The target was a YolD-like protein from Bacillota, or possibly one domain of it. The site lay along a helix, the loop and strand that follow it, and a stretch near the end of the chain. The binder was a nanobody of 113 residues.

Target sequence: MKEKINRAAQFMPFDALKGLQQALREREEKMSRVSKKELTEEQNEQISCKLNLLCKGDYAEVIYYLKGHYLSLGGRVTEINAPYKYLVILNRKIPFSEIYKISLGEGKTD

Starting nanobody: DVQLQASGGGSVQAGGSLRLSCVASQNIQTFNRTGWYRQVPGSQRERVALISSRYTYYAGSVEGRFTISRDNAKNSIYLQMNNLKPEDSAVYYCRANKGDDYWGQGTQVTVSS

Predicted structure:
Amino acid sequence: MKEKINRAAQFMPFDALKGLQQALREREEKMSRVSKKELTEEQNEQISCKLNLLCKGDYAEVIYYLKGHYLSLGGRVTEINAPYKYLVILNRKIPFSEIYKISLGEGKTD
Amino acid sequence: DVQLQASGGGSVQAGGSLRLSCVASQNIQTFNRTGWYRQVPGSQRERVALISSRYTYYAGSVEGRFTISRDNAKNSIYLQMNNLKPEDSAVYYCRANKGDDYWGQGTQVTVSS
Repeated sequence: MKEKINRAAQFMPFDALKGLQQALREREEKMSRVSKKELTEEQNEQISCKLNLLCKGDYAEVIYYLKGHYLSLGGRVTEINAPYKYLVILNRKIPFSEIYKISLGEGKTD
Repeated sequence: DVQLQASGGGSVQAGGSLRLSCVASQNIQTFNRTGWYRQVPGSQRERVALISSRYTYYAGSVEGRFTISRDNAKNSIYLQMNNLKPEDSAVYYCRANKGDDYWGQGTQVTVSS
């Protein structure tokens, strides 16, 4: 006679558990937010230099501030708009004012 | 329409120098950004040096050895390449941006050891 493994049935409402997990993720996200860092004059000049020289089609890597977080994004610049002060990488519109660091990829490959 | 003509490439021994020239068909002062790129077959095109009215930029691999400049009177962009190394061997392209993006035809640089 073969033994049968008895498992406890789960009766938690799926929508209640889903709602709780979402609320916990939102609380964790809010608590992990950081303030936007002030840049030194040297850091601002480096960003200005790279932005002045950057053209559409160039590869760039950007660290930028969004909704309490610093994010990293690298790719080919598909738009750079100096009058409205933004650039686009991987369909992400990045305002110049939110850039923490930008690199033109010098020495990164090979 | 803007045309760029690159020249000055050639063969040279390691440690040697070359000067690349790029002549534009329009007033070079009207371009926002100009520069030099290079490409070895089978690799991505690499940014070498850039120049605007306010700034210059050099790739780390060439900084201190290469100098980019502009001559508005001659409508030209130059790349002075000193202390050349075999890894500098590539086709060098000039680029100019004036809303649209324009490329020269390239000039071959070959550095033998």

All the structures and binding effects we will discuss were computed, and none was measured in an experiment.

At the start, the nanobody's CDR2 lay against the target helix from E45 to L53, and CDR1 reached the helix's end. CDR3 met target C55, K56 and D58, while framework R47 held target L104. Each candidate was made from the best design so far, which we will call the baseline, and compared with it.

## Candidate 1

We begin with R33->M and Y57->K, which weakened the modelled interaction. In CDR1, R33 had hydrogen-bonded to the backbone of target N52 and L54, something a methionine side chain cannot reproduce. In CDR2, Y57 had rested against target L53 and L104. The candidate could not be placed reliably, so either loss is only a possible cause.

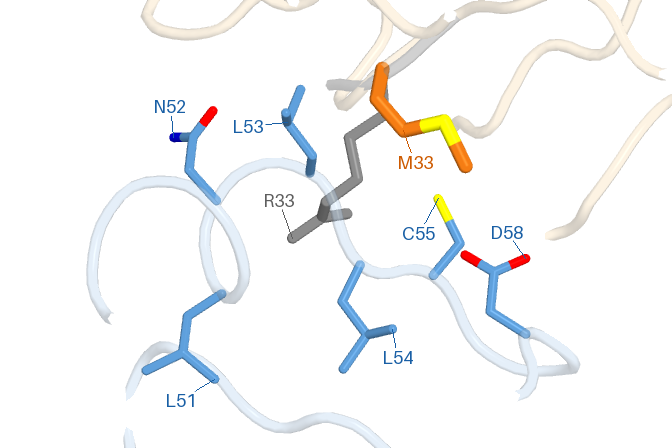
R33->M overlaid on the earlier pose near target N52 to C55, with the old side chain gray, the new one orange and the target blue. In every panel, a dashed line is a polar contact in that particular model; the text counts only contacts that most of the models share.

## Candidate 2

With L50->Y and Y55->R, both in CDR2, the modelled interface deteriorated. Binder L50 had touched target L53, and Y55 had lain along the helix, hydrogen-bonding to target E45. Arginine might seem a good partner for that glutamate, but no dependable arrangement emerged to support the idea.

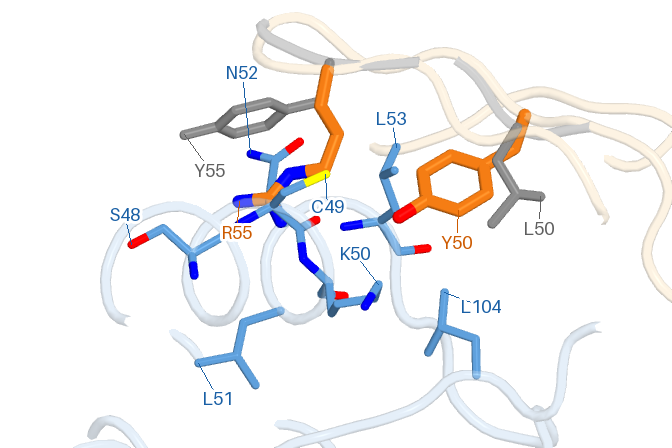
Y55->R and L50->Y overlaid on the earlier pose, beside target S48 to L53 and L104.

## Candidate 3

Y55->F and R95->N were predicted to destabilize the complex. Phenylalanine lacks the hydroxyl that had reached target E45. In CDR3, asparagine gave up the charge and length with which R95 had formed a salt bridge to target D58 and a hydrogen bond to the K56 backbone. These polar links may have mattered, though the new geometry was uncertain.

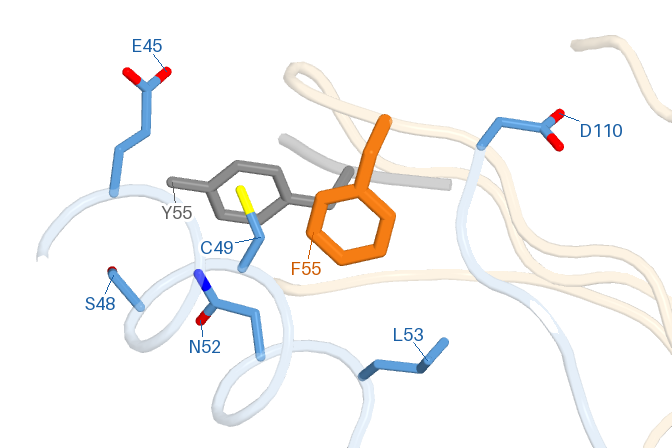
Y55->F with target E45, S48, C49, N52 and L53.

## Candidate 4

Next came S52->N and Y55->M, and the modelled interaction got weaker. Binder S52, in CDR2, had hydrogen-bonded to target N52, which the Y55 ring also touched. Both changes thus altered the hold on the helix, and without a trustworthy structure we cannot say how either new side chain sat.

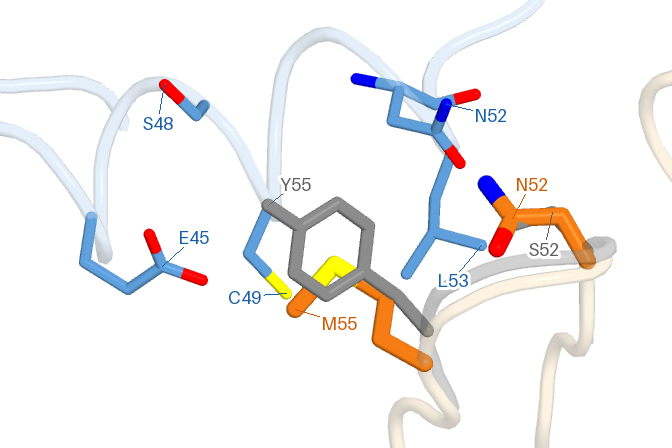
Y55->M and S52->N superimposed on the earlier pose, with target E45, C49, N52 and L53.

## Candidate 5

Pairing L50->V with Y55->R made the modelled interface deteriorate. Valine shortened a side chain that had reached target L53, and arginine again replaced the ring lying along the helix. Poorer packing is a reasonable guess, although the binding mode was unresolved.

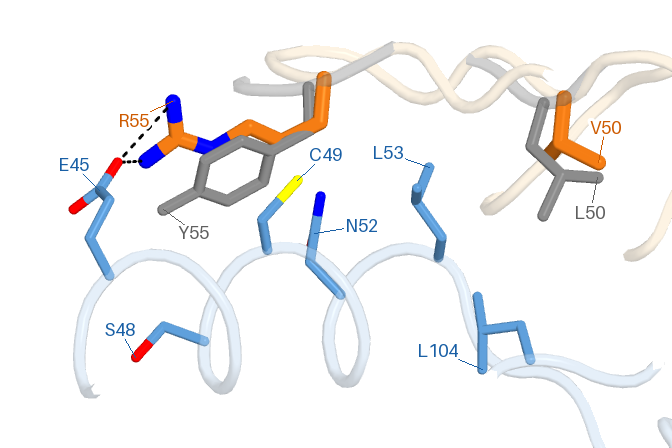
Y55->R and L50->V near target E45, C49, L53 and L104.

## Candidate 6

Y57->L and N97->P left the modelled interaction essentially unchanged. Leucine kept the tyrosine's contacts with target L53 and L104, and proline in CDR3 touched target C55 as asparagine had. Other side chains could apparently supply this packing, but with no gain, the starting design remained the baseline.

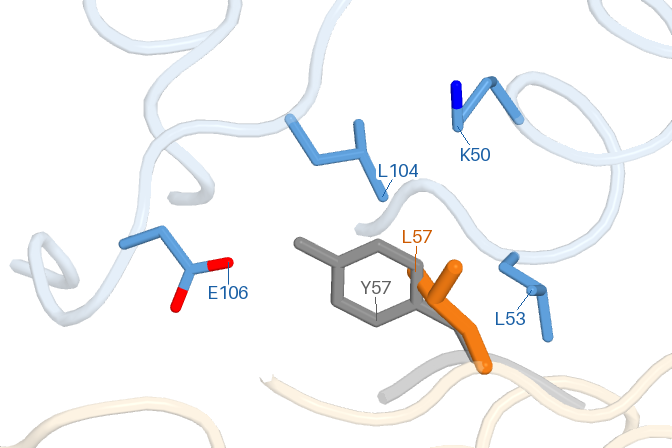
Y57->L among target K50, L53, L104 and E106.

## Candidate 7

The combination of S52->G and N97->D was predicted to destabilize the complex. Glycine removed the hydroxyl that had bonded to target N52, while aspartate put a charge where the binder had met target C55. Either could have been costly, but the nanobody's position was too uncertain to tell.

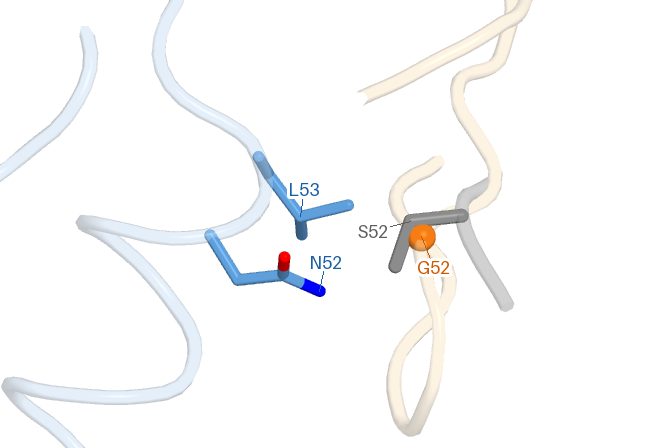
S52->G beside target N52 and L53.

## Candidate 8

After S52->D and Y55->H, the modelled interaction was weaker. The old side chains had hydrogen-bonded to target N52 and E45, respectively. Their replacements can form hydrogen bonds too, but no convincing fit appeared, perhaps because their reach and charge differ.

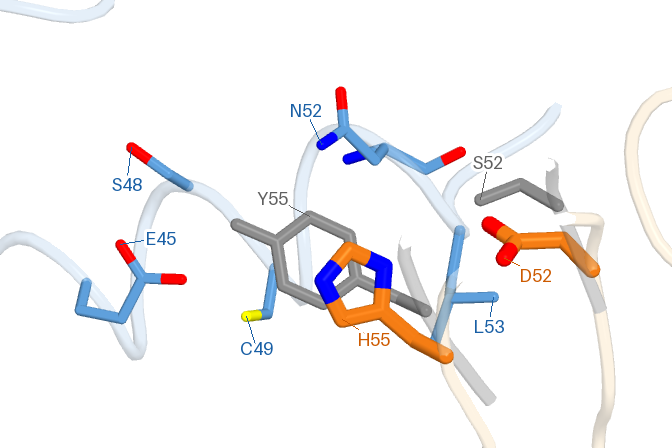
Y55->H and S52->D with target E45, S48, C49, N52 and L53.

## Candidate 9

R33->N with S52->N left the modelled interface about level. Binder N33 gave up arginine's broad contact with the helix end but bonded to the backbone of target L53. The asparagine at binder position 52 kept the bond to target N52 and also touched L53. Meanwhile, binder Y57 left L53 and bonded to the backbone of target G105. Gains and losses seemingly cancelled, and neither change was kept.

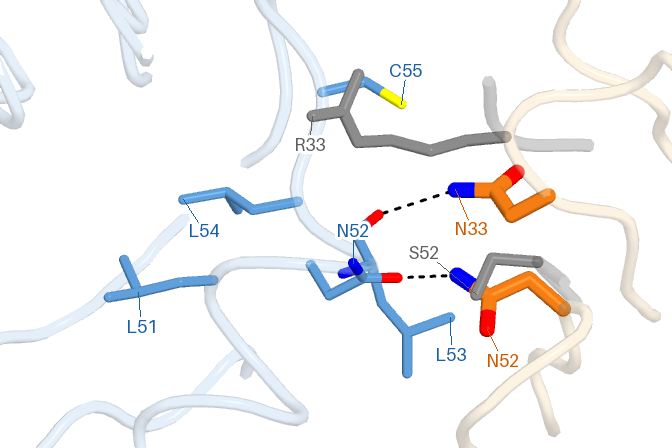
R33->N and S52->N beside target L51 to C55.

## Candidate 10

With R33->S and N97->Y, the modelled interface improved. The small serine bonded to the backbone of target L53 in place of arginine's wider contacts. Tyrosine kept the contact with target C55 and extended to K56, packing against it and bonding to its backbone. Binder R95 also gained contact with C55, and Y57 again traded target L53 for G105.

Position 33 behaved much as in the previous candidate, which hints that the tyrosine's reach helped, but neither change was tested alone. Both entered the baseline.

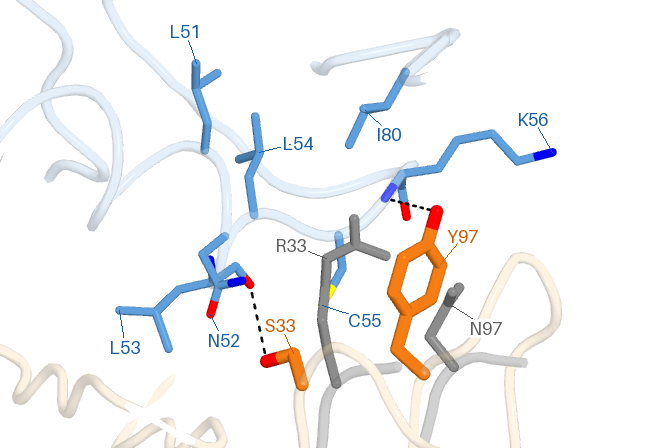
R33->S and N97->Y with target L51 to K56 and I80.

## Candidate 11

Y55->M and D101->E made the modelled interaction stronger. Methionine lost the bond to target E45 and settled against C49, K50, L53 and T109, where a flexible, nonpolar chain plausibly fitted well. Position 101, in CDR3, only grazed target K56 before and after.

The whole nanobody shifted, too. Its R54 met target C49, and framework E63 formed a salt bridge with target K108 as binder E46 lost contact there. Binder S33 moved its backbone partner from target L53 to N52, and binder S52 lost its hydrogen bond. Recall that M55 had also appeared in candidate 4, so any benefit probably depended on its surroundings. Both changes were carried forward.

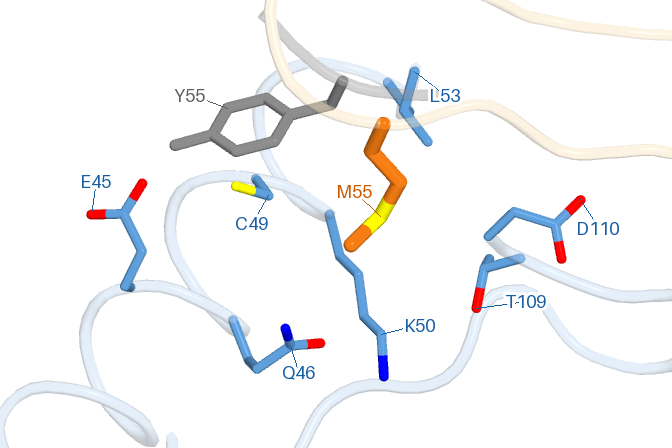
Y55->M among target E45, C49, K50, L53 and T109.

## Candidate 12

Y57->M and Y58->L were predicted to destabilize the complex severely. In the shifted baseline, Y57 lay against target L104, G107 and T109 and bonded to the E106 backbone, while its CDR2 neighbour Y58 paired backbone to backbone with target K108. No reliable placement survived, suggesting that one or both rings supported this contact with the target's tail.

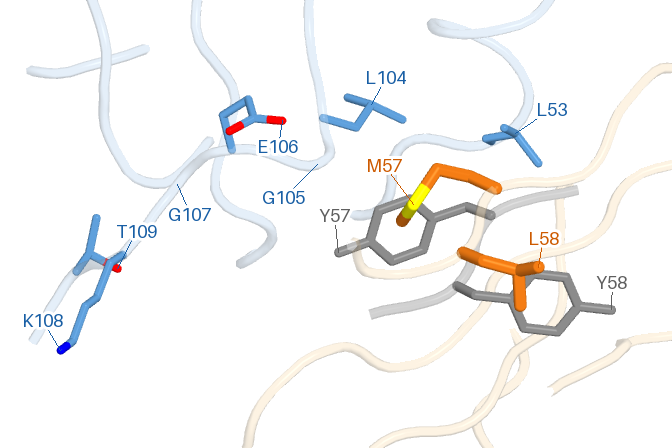
Y57->M and Y58->L along target L104 to T109.

## Candidate 13

With Y57->D and R95->K, the modelled interaction became far weaker. Aspartate offered little to replace the ring's packing on target L104, G107 and T109. Lysine kept a positive charge for target D58, but may have been unable to engage the K56 backbone as well, as arginine's forked tip had. The new contacts could not be established.

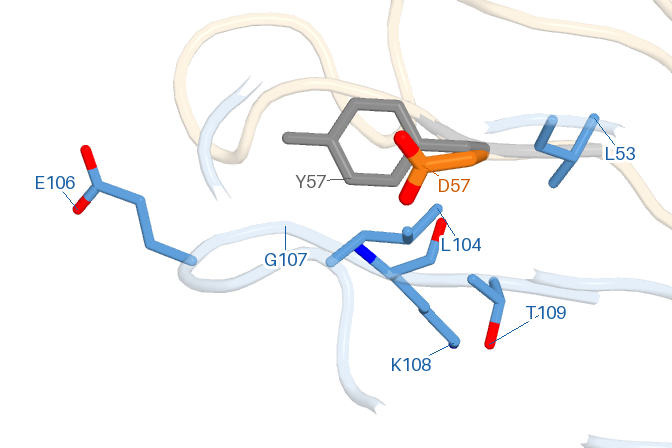
Y57->D overlaid on the earlier pose, near target L104 and E106 to T109.

## Candidate 14

N32->T and R54->Y caused the modelled interface to deteriorate sharply. N32, in CDR1, had only brushed target N52, whereas R54, in CDR2, had touched target C49 and formed a salt bridge with E45. The lost charge pair is the natural suspect, though this double change gave no credible structure to check.

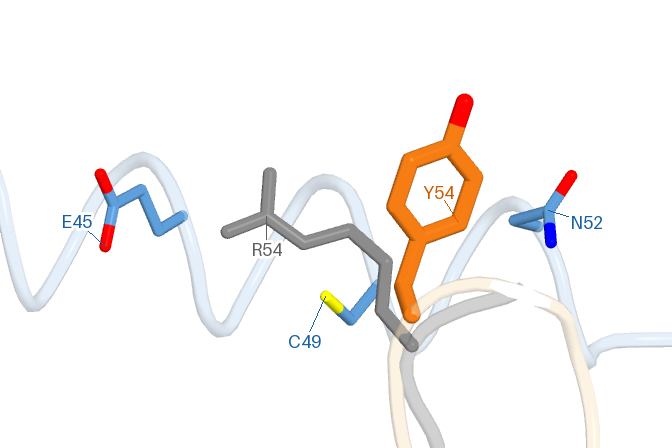
R54->Y beside target E45, C49 and N52.

## Candidate 15

Together, L50->E and I51->W were predicted to destabilize the complex greatly. Binder L50 had leaned on target L53, which I51 scarcely reached. A charge beside that leucine could be unfavourable, and the bulky tryptophan could have distorted CDR2. Both ideas remain conjecture, since the nanobody found no clear position.

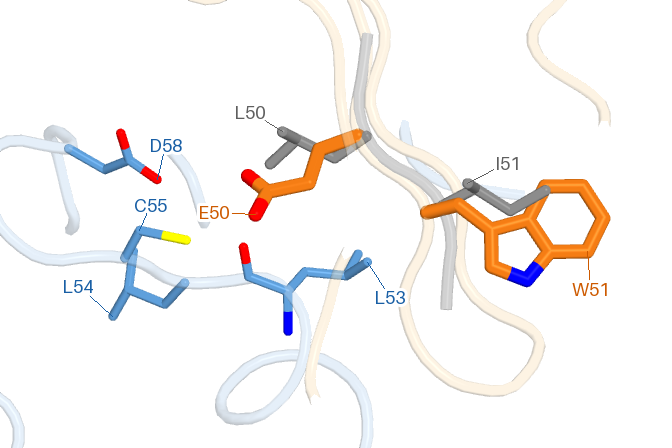
L50->E and I51->W laid over the earlier pose, with target L53, L54, C55 and D58.

## Candidate 16

M55->F and Y97->F left the modelled interaction much weaker. A rigid ring may have fitted poorly where methionine had nestled among target C49, K50, L53 and T109. Binder Y97 had simply packed against target C55 in this baseline, but a role for its hydroxyl cannot be excluded. The resulting arrangement was uncertain.

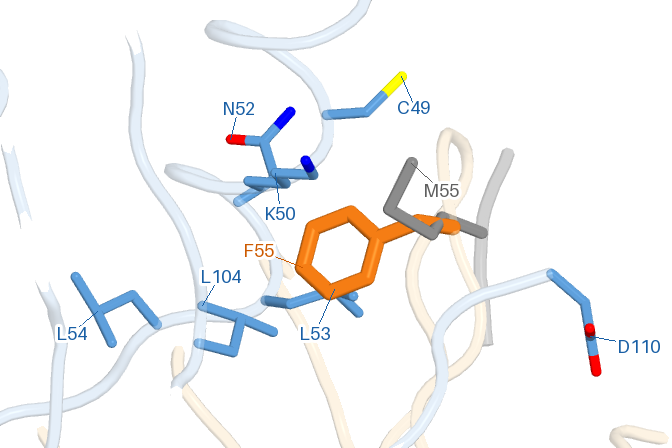
M55->F superimposed on the earlier pose, near target C49, K50, L53 and D110.

## Candidate 17

With L50->N and K98->R, the modelled interface improved greatly. Asparagine touched target L53 just as leucine had, and position 98, in CDR3, had no lasting target contact in either form. The local contacts therefore do not explain the gain.

Elsewhere, binder N32 now packed against target N52, framework Y37 packed against target D58, and S33 returned its hydrogen bond to the backbone of target L53. The effect may have been an indirect settling of the interface. Both changes joined the baseline.

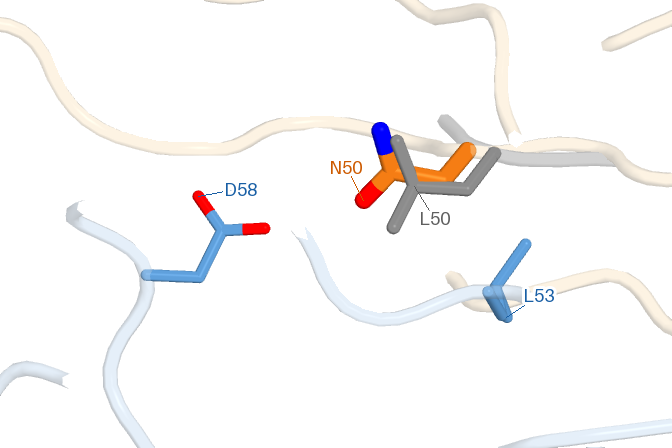
L50->N with target L53 and D58.

## Candidate 18

N50->D and Y58->T made the modelled interaction far weaker. Aspartate hardly reached target L53, and the contacts just gained by binder N32, S33 and Y37 disappeared, although E101 picked up target C55. Threonine preserved the backbone bond to target K108. As with the earlier glutamate, a negative charge at binder position 50 may have been unwelcome, but losing the Y58 ring could also have contributed.

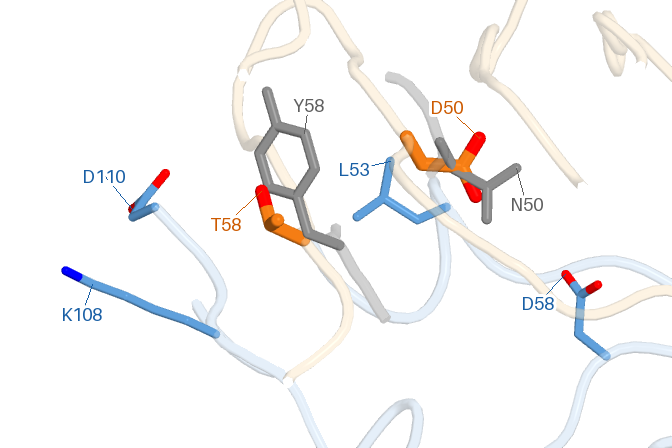
Y58->T and N50->D with target L53, D58, K108 and D110.

## Candidate 19

T34->S and Y97->L were predicted to destabilize the complex substantially. In this baseline, Y97 had covered target C55 and K56 and bonded to the K56 backbone, whereas leucine merely skimmed target N52. Position 34, in CDR1, made no persistent contact either way. Binder R54 also lost target S48, S33 switched back to target N52, and Y37 gained target C55. Tyrosine's reach and polar tip were probably missed, though an indirect effect of S34 remains possible.

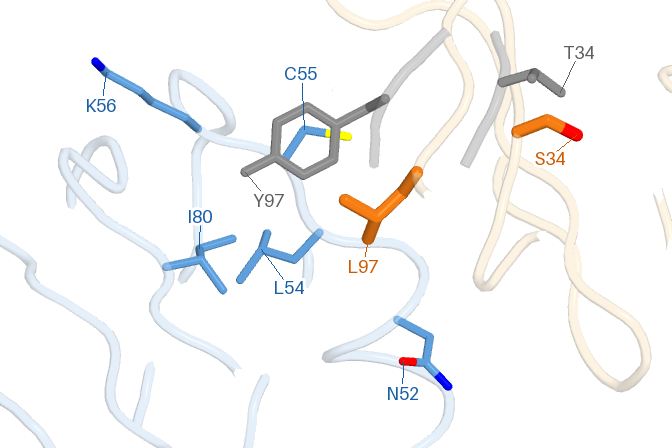
Y97->L and T34->S near target N52, L54, C55, K56 and I80.

## What the predictions favor

The best design was candidate 17, with a far stronger modelled interaction than the start. It carried R33->S, L50->N, Y55->M, N97->Y, K98->R and D101->E.

Final nanobody: DVQLQASGGGSVQAGGSLRLSCVASQNIQTFNSTGWYRQVPGSQRERVANISSRMTYYAGSVEGRFTISRDNAKNSIYLQMNNLKPEDSAVYYCRAYRGDEYWGQGTQVTVSS

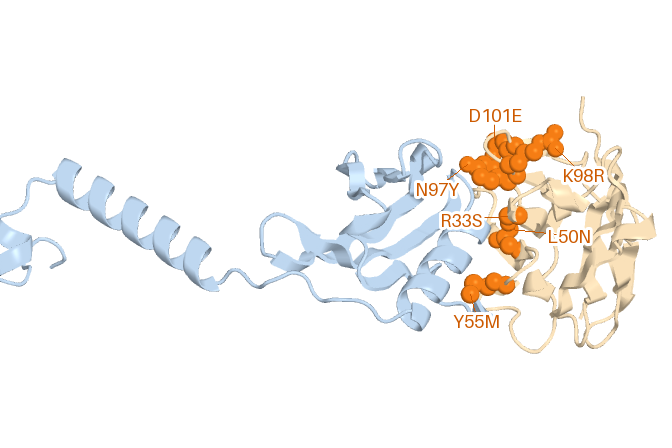
The whole final complex, with the target pale blue, the binder pale orange and the side chains that differ from the start as orange spheres.

So what does this target want from a binder? Because the changes came in pairs, our preferences for single positions are inferences. Along the helix, the predictions favor a positive side chain at binder position 54 for target E45, and a flexible, nonpolar methionine at 55 for the patch around target C49 and L53. They also favor a small hydrogen-bond donor at 33 for the L53 backbone, with a neutral asparagine nearby at 50.

Beyond the helix, they favor tyrosine at binder position 97 and arginine at 95, both reaching target C55 and the K56 backbone. Target D58 was held by binder R95 together with framework Y37 and R47. Along the target's tail, they favor tyrosine at binder position 57 against L104, G107 and T109, backbone pairing from binder T56 and Y58 to target D110 and K108, and an acidic residue at 63 facing K108. Those framework residues and T56 were never varied, so their case rests on contacts alone.

The choices to avoid, on these predictions, are acidic side chains at binder positions 50 and 57, added bulk at 51, and loss of the arginines at 54 and 95. Once the nanobody lay along both helix and tail, every candidate that replaced M55 or a tyrosine at 57, 58 or 97 was predicted to bind much more weakly.